Q: The target is the thiosulfate sulfurtransferase GlpE from Thermodesulfobacteriota.

Target sequence: MAMQSCPHRIFILNVRHVGEGMNATITPQELQDMLAANTATVCDVRRLADYEADPRTIPGAAWHDPDQVDEWAAQLPKDKPVAIYCVRGGSVSKSVQAALGQKGFDVQYVEGGLAAWDEAHK

Starting minibinder: PSILEIMLREILNELRDDGVISAWIIIPYLDPQTGYPNYSIIVRARPARRFIRELIRRSRRFFREHGLPPRDLRRLIRQYRRQGRQFMQQ

The two are predicted to dock like this:
């Protein structure tokens, strides 16, 4: 009982851009441009302890508890992109971006978070 | 790199490791009308039907895990299916 070998085939798949939400991150410069143009809702999603330790936010941002996304997301306009940030753009930003994306928001997070923003504005 | 590129590289590595494909290349290029990156993906596979099925399944998983919009997933899957059918008709 020999298994017949299927021939190797070359398959070329062309994948086109499917939406602006497919770019998950933005740089601090891109956030600054969005803030200057007032084209996005900006959410500080640092954990409560991190926010309380440094309650300063990026100008124009509002703090929202990352553990309560379902509650505050209902108050956000859906026709406007959302930019979020946490301390360093790690697991909190990825988790909140995922939750908002499942609710239909066009969401991006700041690469490197508040730390990268501060470095860019020294 | 775009989240689309990140996803495609992750999935293609998984498919190679799982024996669904034997080789892959991604060639990015900018869409001249939109300025967004598009991708030509060249794979060596046996059979192509299995490749398309697994690509769809793993794209769904990735969209779910990263909270990406279901509308964009449907558009992406439509592209996979259309090109998969064209390949099968050769």

A: Every structure and effect described here comes from a computed prediction of the complex, not from measurement.

Q: What do I41W, L55S and D72G do to the binder?

A: I41, in strand 2, pairs its backbone with target L13 and packs against it. L55 in helix 2 grazes that leucine, and D72 in helix 3 touches target V18. The combination is predicted to be damaging. No reliable pose emerges; tryptophan may crowd the paired strands, or serine and glycine may destabilize the helices.

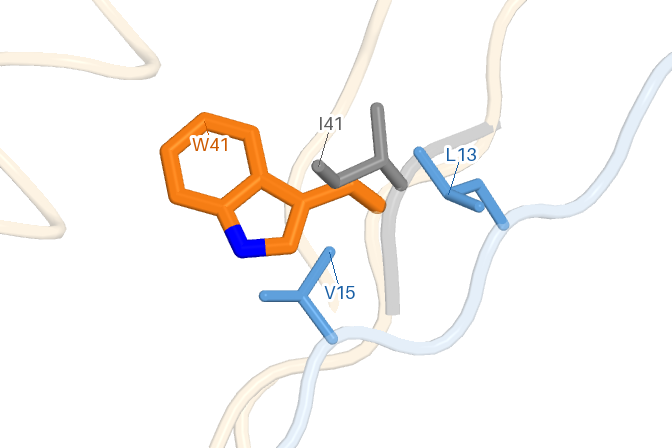
I41W on the earlier pose near target L13 and V15, with the old side chain gray, the new orange and target residues blue. Throughout, dashed lines are the polar contacts of just the one model drawn; the text counts only contacts that most of the models share.

Q: What about Q79Y with Q90Y?

A: Q79 in helix 3 hydrogen-bonds to the backbone of target R16, while terminal Q90 brushes target R9. The modelled interface deteriorates. Placement becomes uncertain, perhaps because tyrosine cannot reproduce the Q79 bond.

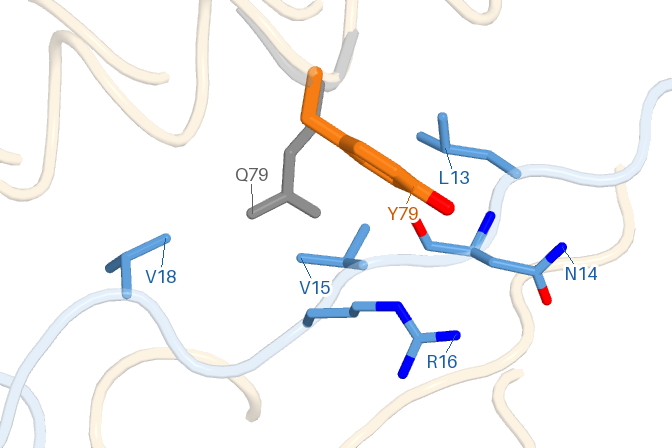
Q79Y on the earlier pose, beside target L13 to R16 and V18.

Q: And I3L, Y39I and R75W?

A: I3 in helix 1 touches target M22, Y39 in strand 2 pairs with target V15, and R75 in helix 3 bonds to target V18's backbone. This candidate is less likely to bind, by the model. Without a dependable pose, the cause is unclear.

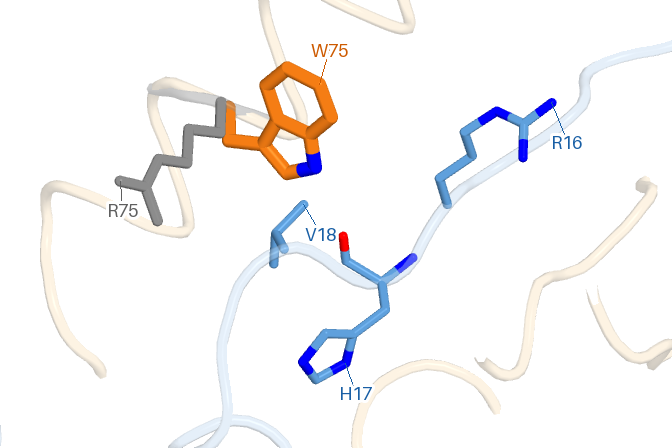
R75W on the earlier pose, near target R16, H17 and V18.

Q: How do Y36W and F51Y fare?

A: Y36 in strand 2 touches target H17 and hydrogen-bonds to target E20; F51 in helix 2 rests on target F11. The pair is predicted to be tolerated. Both rings keep their packing partners in a shifted pose, though the hydrogen bond goes. Neither substitution is kept.

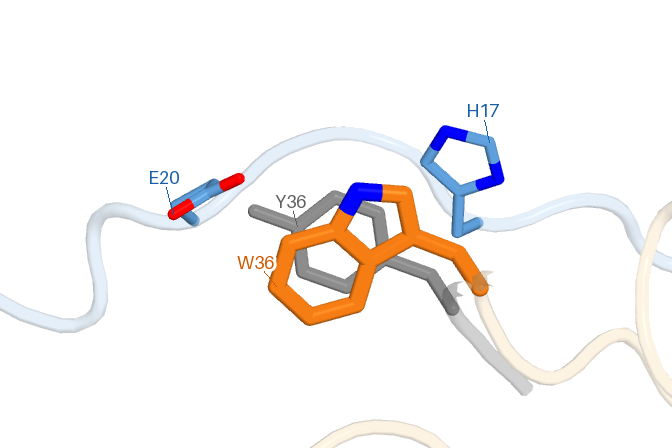
Y36W with target H17 and E20, the old binder overlaid on the new pose.

Q: What follows from I52V and R64G?

A: Both lie in helix 2, where I52 meets target F11 and R64 has no steady partner. The predicted outcome is about the same, with no pose firm enough to interpret.

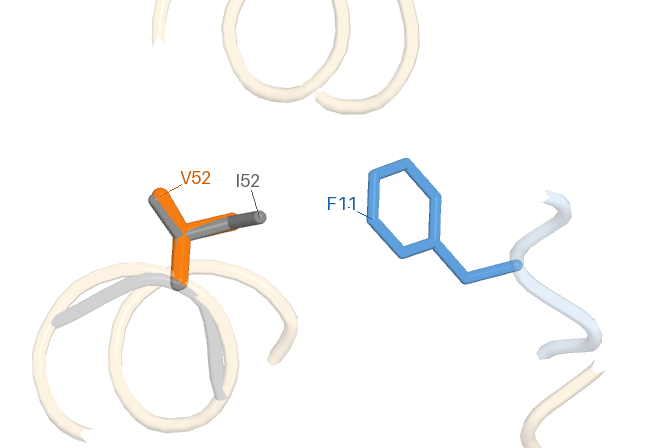
I52V on the earlier pose, beside target F11.

Q: And D72E with F87A?

A: In helix 3, D72 touches target V18, and F87 lies against target R9 and F11. The modelled interface deteriorates. The pose is unresolved, but alanine plausibly gives up useful aromatic packing.

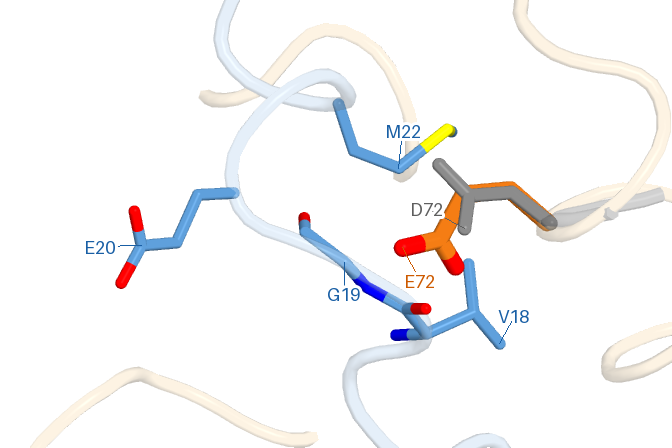
D72E on the earlier pose, near target V18, G19, E20 and M22.

Q: What about A23S, S40T and R44G?

A: Loop residue A23 has no steady contact. In strand 2, S40 hydrogen-bonds to target N14, and R44 leans on target H8 and I10. These are predicted to be tolerated, without gain. The pose shifts and threonine's hydroxyl keeps the bond. Glycine makes little contact, suggesting that the arginine is dispensable.

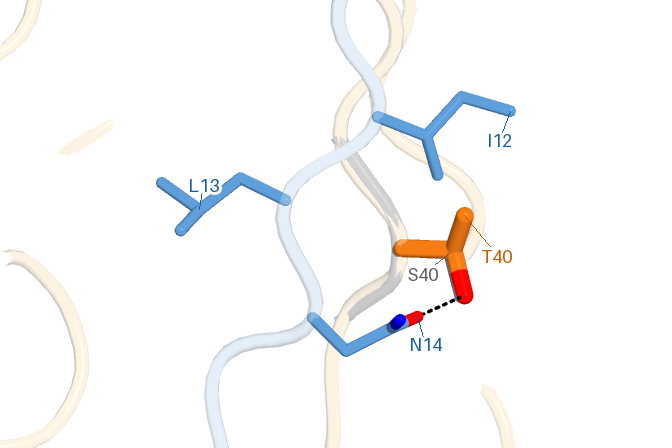
S40T with target I12, L13 and N14, the old binder overlaid on the new pose.

Q: What if I52V comes with D72S?

A: The original residues touch target F11 and V18, respectively. The modelled interface holds level. In a shifted pose, serine still reaches V18 while valine loses F11, so that contact may matter little.

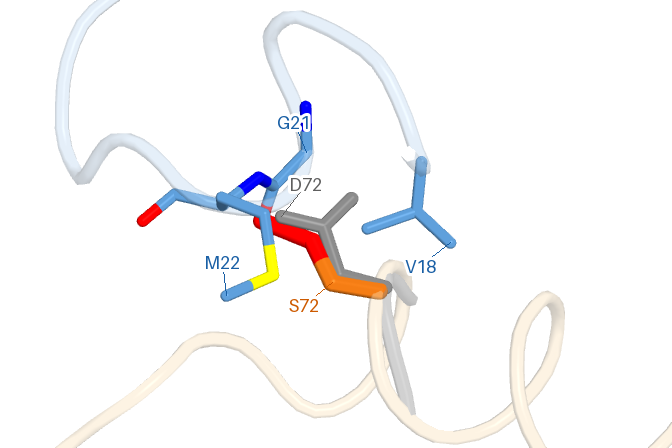
D72S with target V18, G21 and M22, the old binder overlaid on the new pose.

Q: And V43Y with R46W?

A: V43 in strand 2 pairs with target F11. Loop residue R46 bonds to the target backbone at C6 and touches P7 and H8. Binding is about as likely as before, by the model, though the new contacts are uncertain.

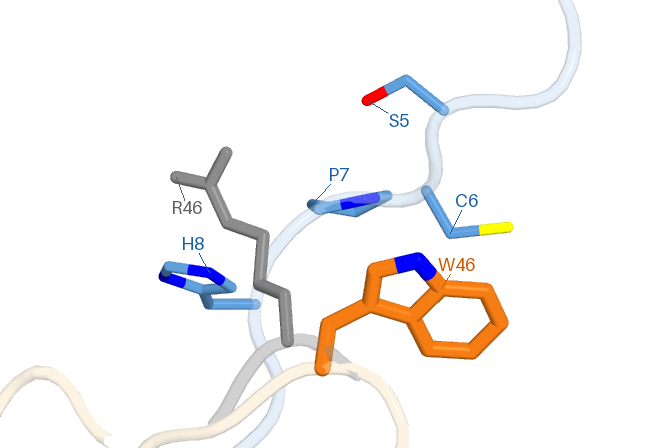
R46W near target S5, C6, P7 and H8.

Q: How about I41F and F51Y?

A: I41 sits against target L13, and F51 against target F11. This pair is predicted to be damaging, leaving no trustworthy pose. F51Y appears in a tolerated candidate, whereas both candidates with a ring at 41 suffer, which suggests limited room there.

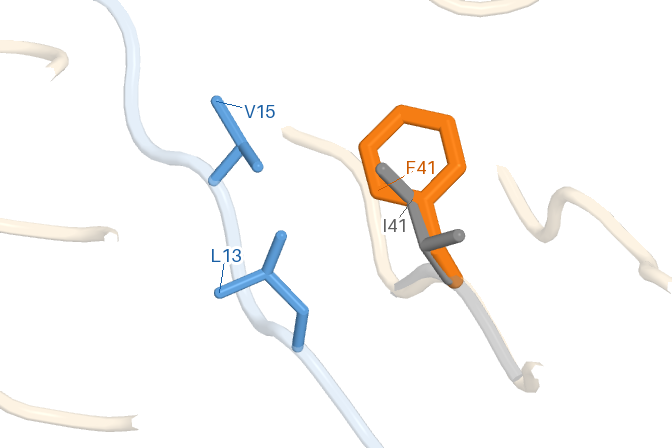
I41F on the earlier pose, beside target L13 and V15.

Q: What do F62W and E65R do?

A: Neither helix 2 residue steadily contacts the target. The prediction is essentially unchanged, probably because their replacements make no lasting contact either. The starting sequence remains the working design.

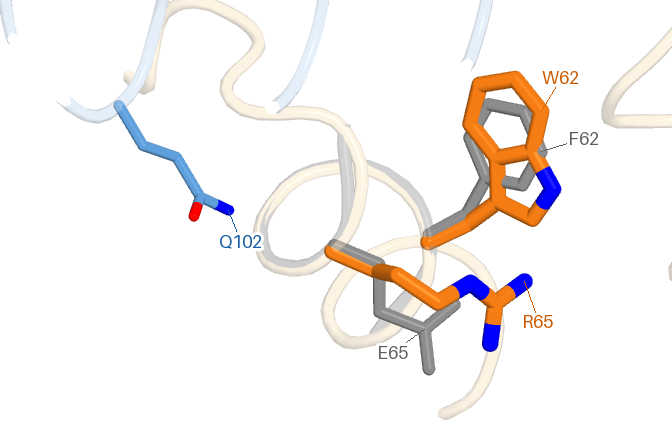
E65R and F62W with target Q102, the old binder overlaid on the new pose.

Q: And S2D with D72L?

A: S2, in the opening loop, has no steady partner, and D72 touches target V18. The modelled interface improves greatly, making this the working design. The pose shifts: D2 hydrogen-bonds to target H17, L72 packs against target H17 and G104, and binder I3 forms a backbone bond with target Q102. Aspartate may anchor the histidine while leucine is easier to bury than a charge, but their contributions cannot be separated.

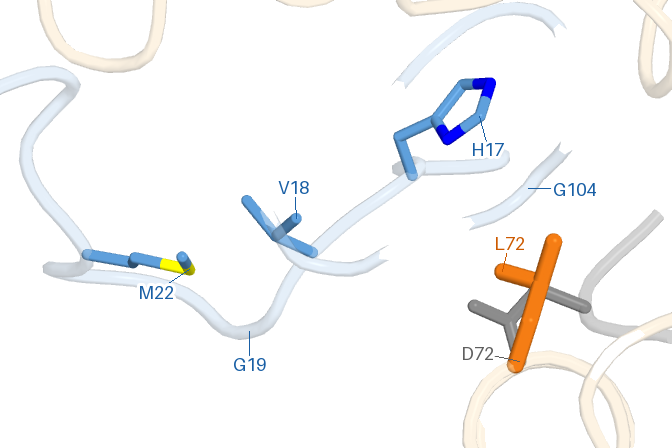
D72L among target H17, V18, G19, M22 and G104.

Q: What about R46D, R75N and Y80V?

A: R46 lies along target C6 to H8. R75 now bonds to target H17's backbone and forms a salt bridge with target D106, while Y80 in helix 3 touches target L13. This candidate is more likely to bind, by the model, and all three carry forward. D46 forms a salt bridge with target R9, N75 bonds to the target backbone at H17 and G19, and V80 retains its leucine partner. Charge pairing and a short amide suited to the target loop may both help.

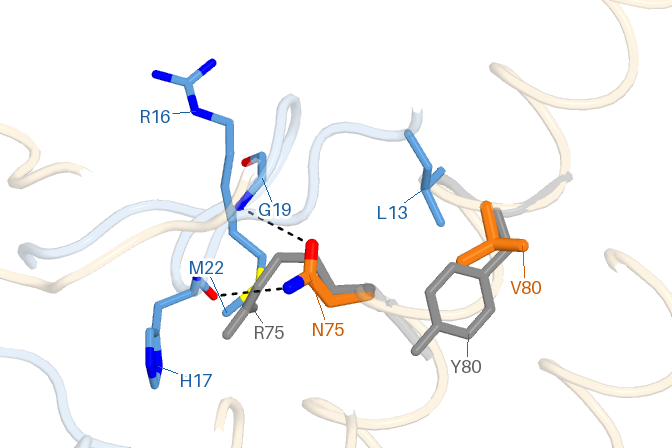
R75N and Y80V with target L13, R16, H17, G19 and M22, the old binder overlaid on the new pose.

Q: What happens with D2S and D46R?

A: These reversions replace the aspartates that engage target H17 and R9. The modelled interface deteriorates sharply. S2 touches only target Q102, and R46 returns to target C6 to H8. Losing the hydrogen bond and salt bridge probably contributes, and binder L4 and L8 also leave target V15.

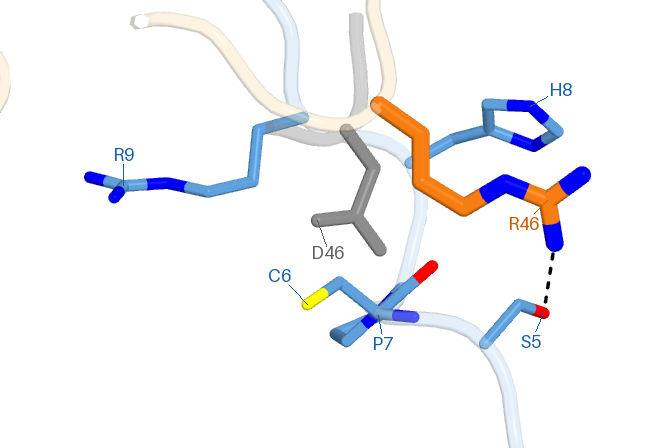
D46R beside target S5 to R9.

Q: And Y36F with Y39W?

A: Y36 now nestles among target H17, V18, Q97, A98 and G101, bonding to the Q97 backbone. Y39 pairs with target V15. The substitutions are predicted to be severely damaging. F36 keeps its neighbours but lacks the bonding hydroxyl. W39 packs against target V15 and H17, possibly displacing binder L4 and L8, which lose V15. Either change could be responsible.

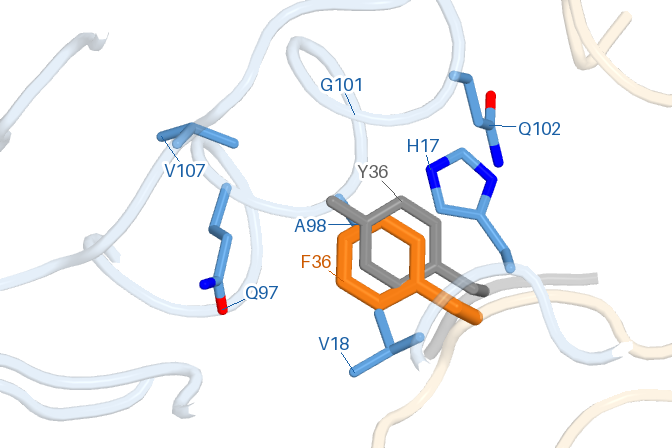
Y36F among target H17, V18, Q97, A98 and G101.

Q: How do S40N and R44P fare?

A: S40 bonds to target N14, and R44 now sits near the like charge of target R9. The pair is predicted to be advantageous and joins the working design. N40 keeps the bond, and P44 grazes target R9 and I10. Binder Y29 and the Y39 backbone gain bonds to target N14. Relief of repulsion and a fuller polar network are both plausible reasons.

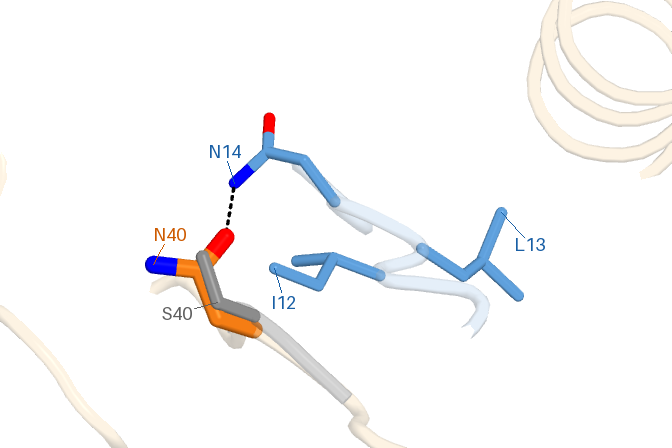
S40N beside target I12, L13 and N14.

Q: What about D2Y, V43M and Q83S?

A: D2 bonds to target H17, and V43 pairs with target F11. Q83 in helix 3 spans target F11, L13 and N14, bonding to the N14 backbone. Binding is far less likely, by the model. Y2 packs without the hydrogen bond, M43 keeps the pairing, and S83 scarcely reaches its partners. The lost polar contacts may explain the decline.

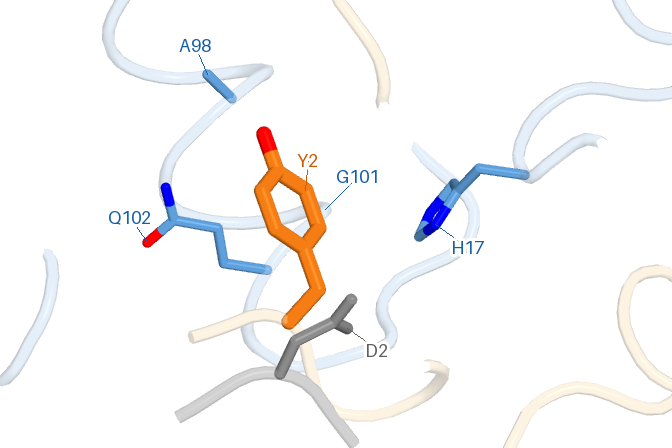
D2Y near target H17, A98, G101 and Q102.

Q: And D2E with N75R?

A: D2 contacts target H17 and Q102, while N75 bonds to the target backbone at H17 and G19. The modelled interface deteriorates greatly. E2 keeps H17 but loses Q102, and R75 trades the backbone bonds for a salt bridge with target D106. Longer side chains may upset the fit, as binder L4 and L8 again leave target V15.

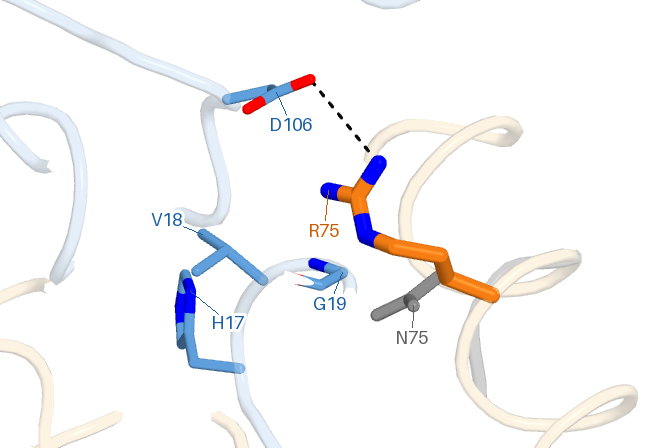
N75R with target H17, V18, G19 and D106, the old binder overlaid on the new pose.

Q: Which design is best overall?

A: The one carrying S2D, S40N, R44P, R46D, D72L, R75N and Y80V. It has a confidently predicted interface and is far more likely to bind than the start, by the model.

Final sequence: PDILEIMLREILNELRDDGVISAWIIIPYLDPQTGYPNYNIIVPADPARRFIRELIRRSRRFFREHGLPPRLLRNLIRQVRRQGRQFMQQ

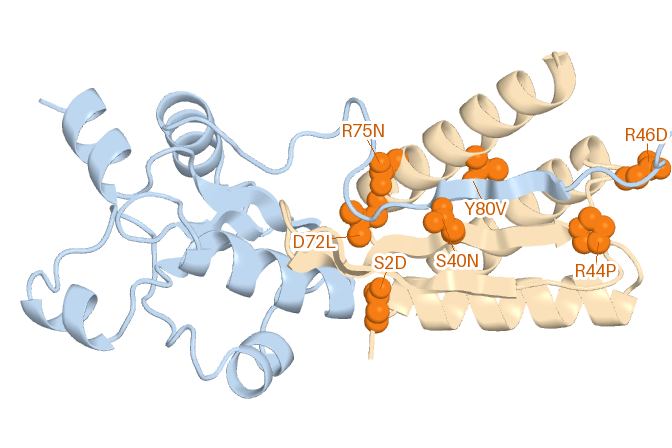
The final complex, with the target pale blue, the binder pale orange and side chains that differ from the start as orange spheres.

Q: What does this target want from a binder?

A: The predictions favor backbone pairing from binder positions 39, 41, 43 and 45 to target V15, L13, F11 and R9. Hydrophobic side chains cover that strand, with I41 and V80 on target L13, F51 and F87 on target F11, and L4 and L8 on target V15.

Around it, they favor short polar groups: aspartate at 2 for target H17, aspartate at 46 for target R9, asparagine at 40 for target N14, and asparagine at 75 for the target loop backbone. Binder Y36, Q79 and Q83 add bonds to the target backbone, while leucine appears to suit 72 and an uncharged residue 44.

They argue against aromatic rings at 41, longer side chains at 2 and 75, and changes that pull both L4 and L8 off target V15. Since every candidate combines substitutions, these single-position preferences remain inferences.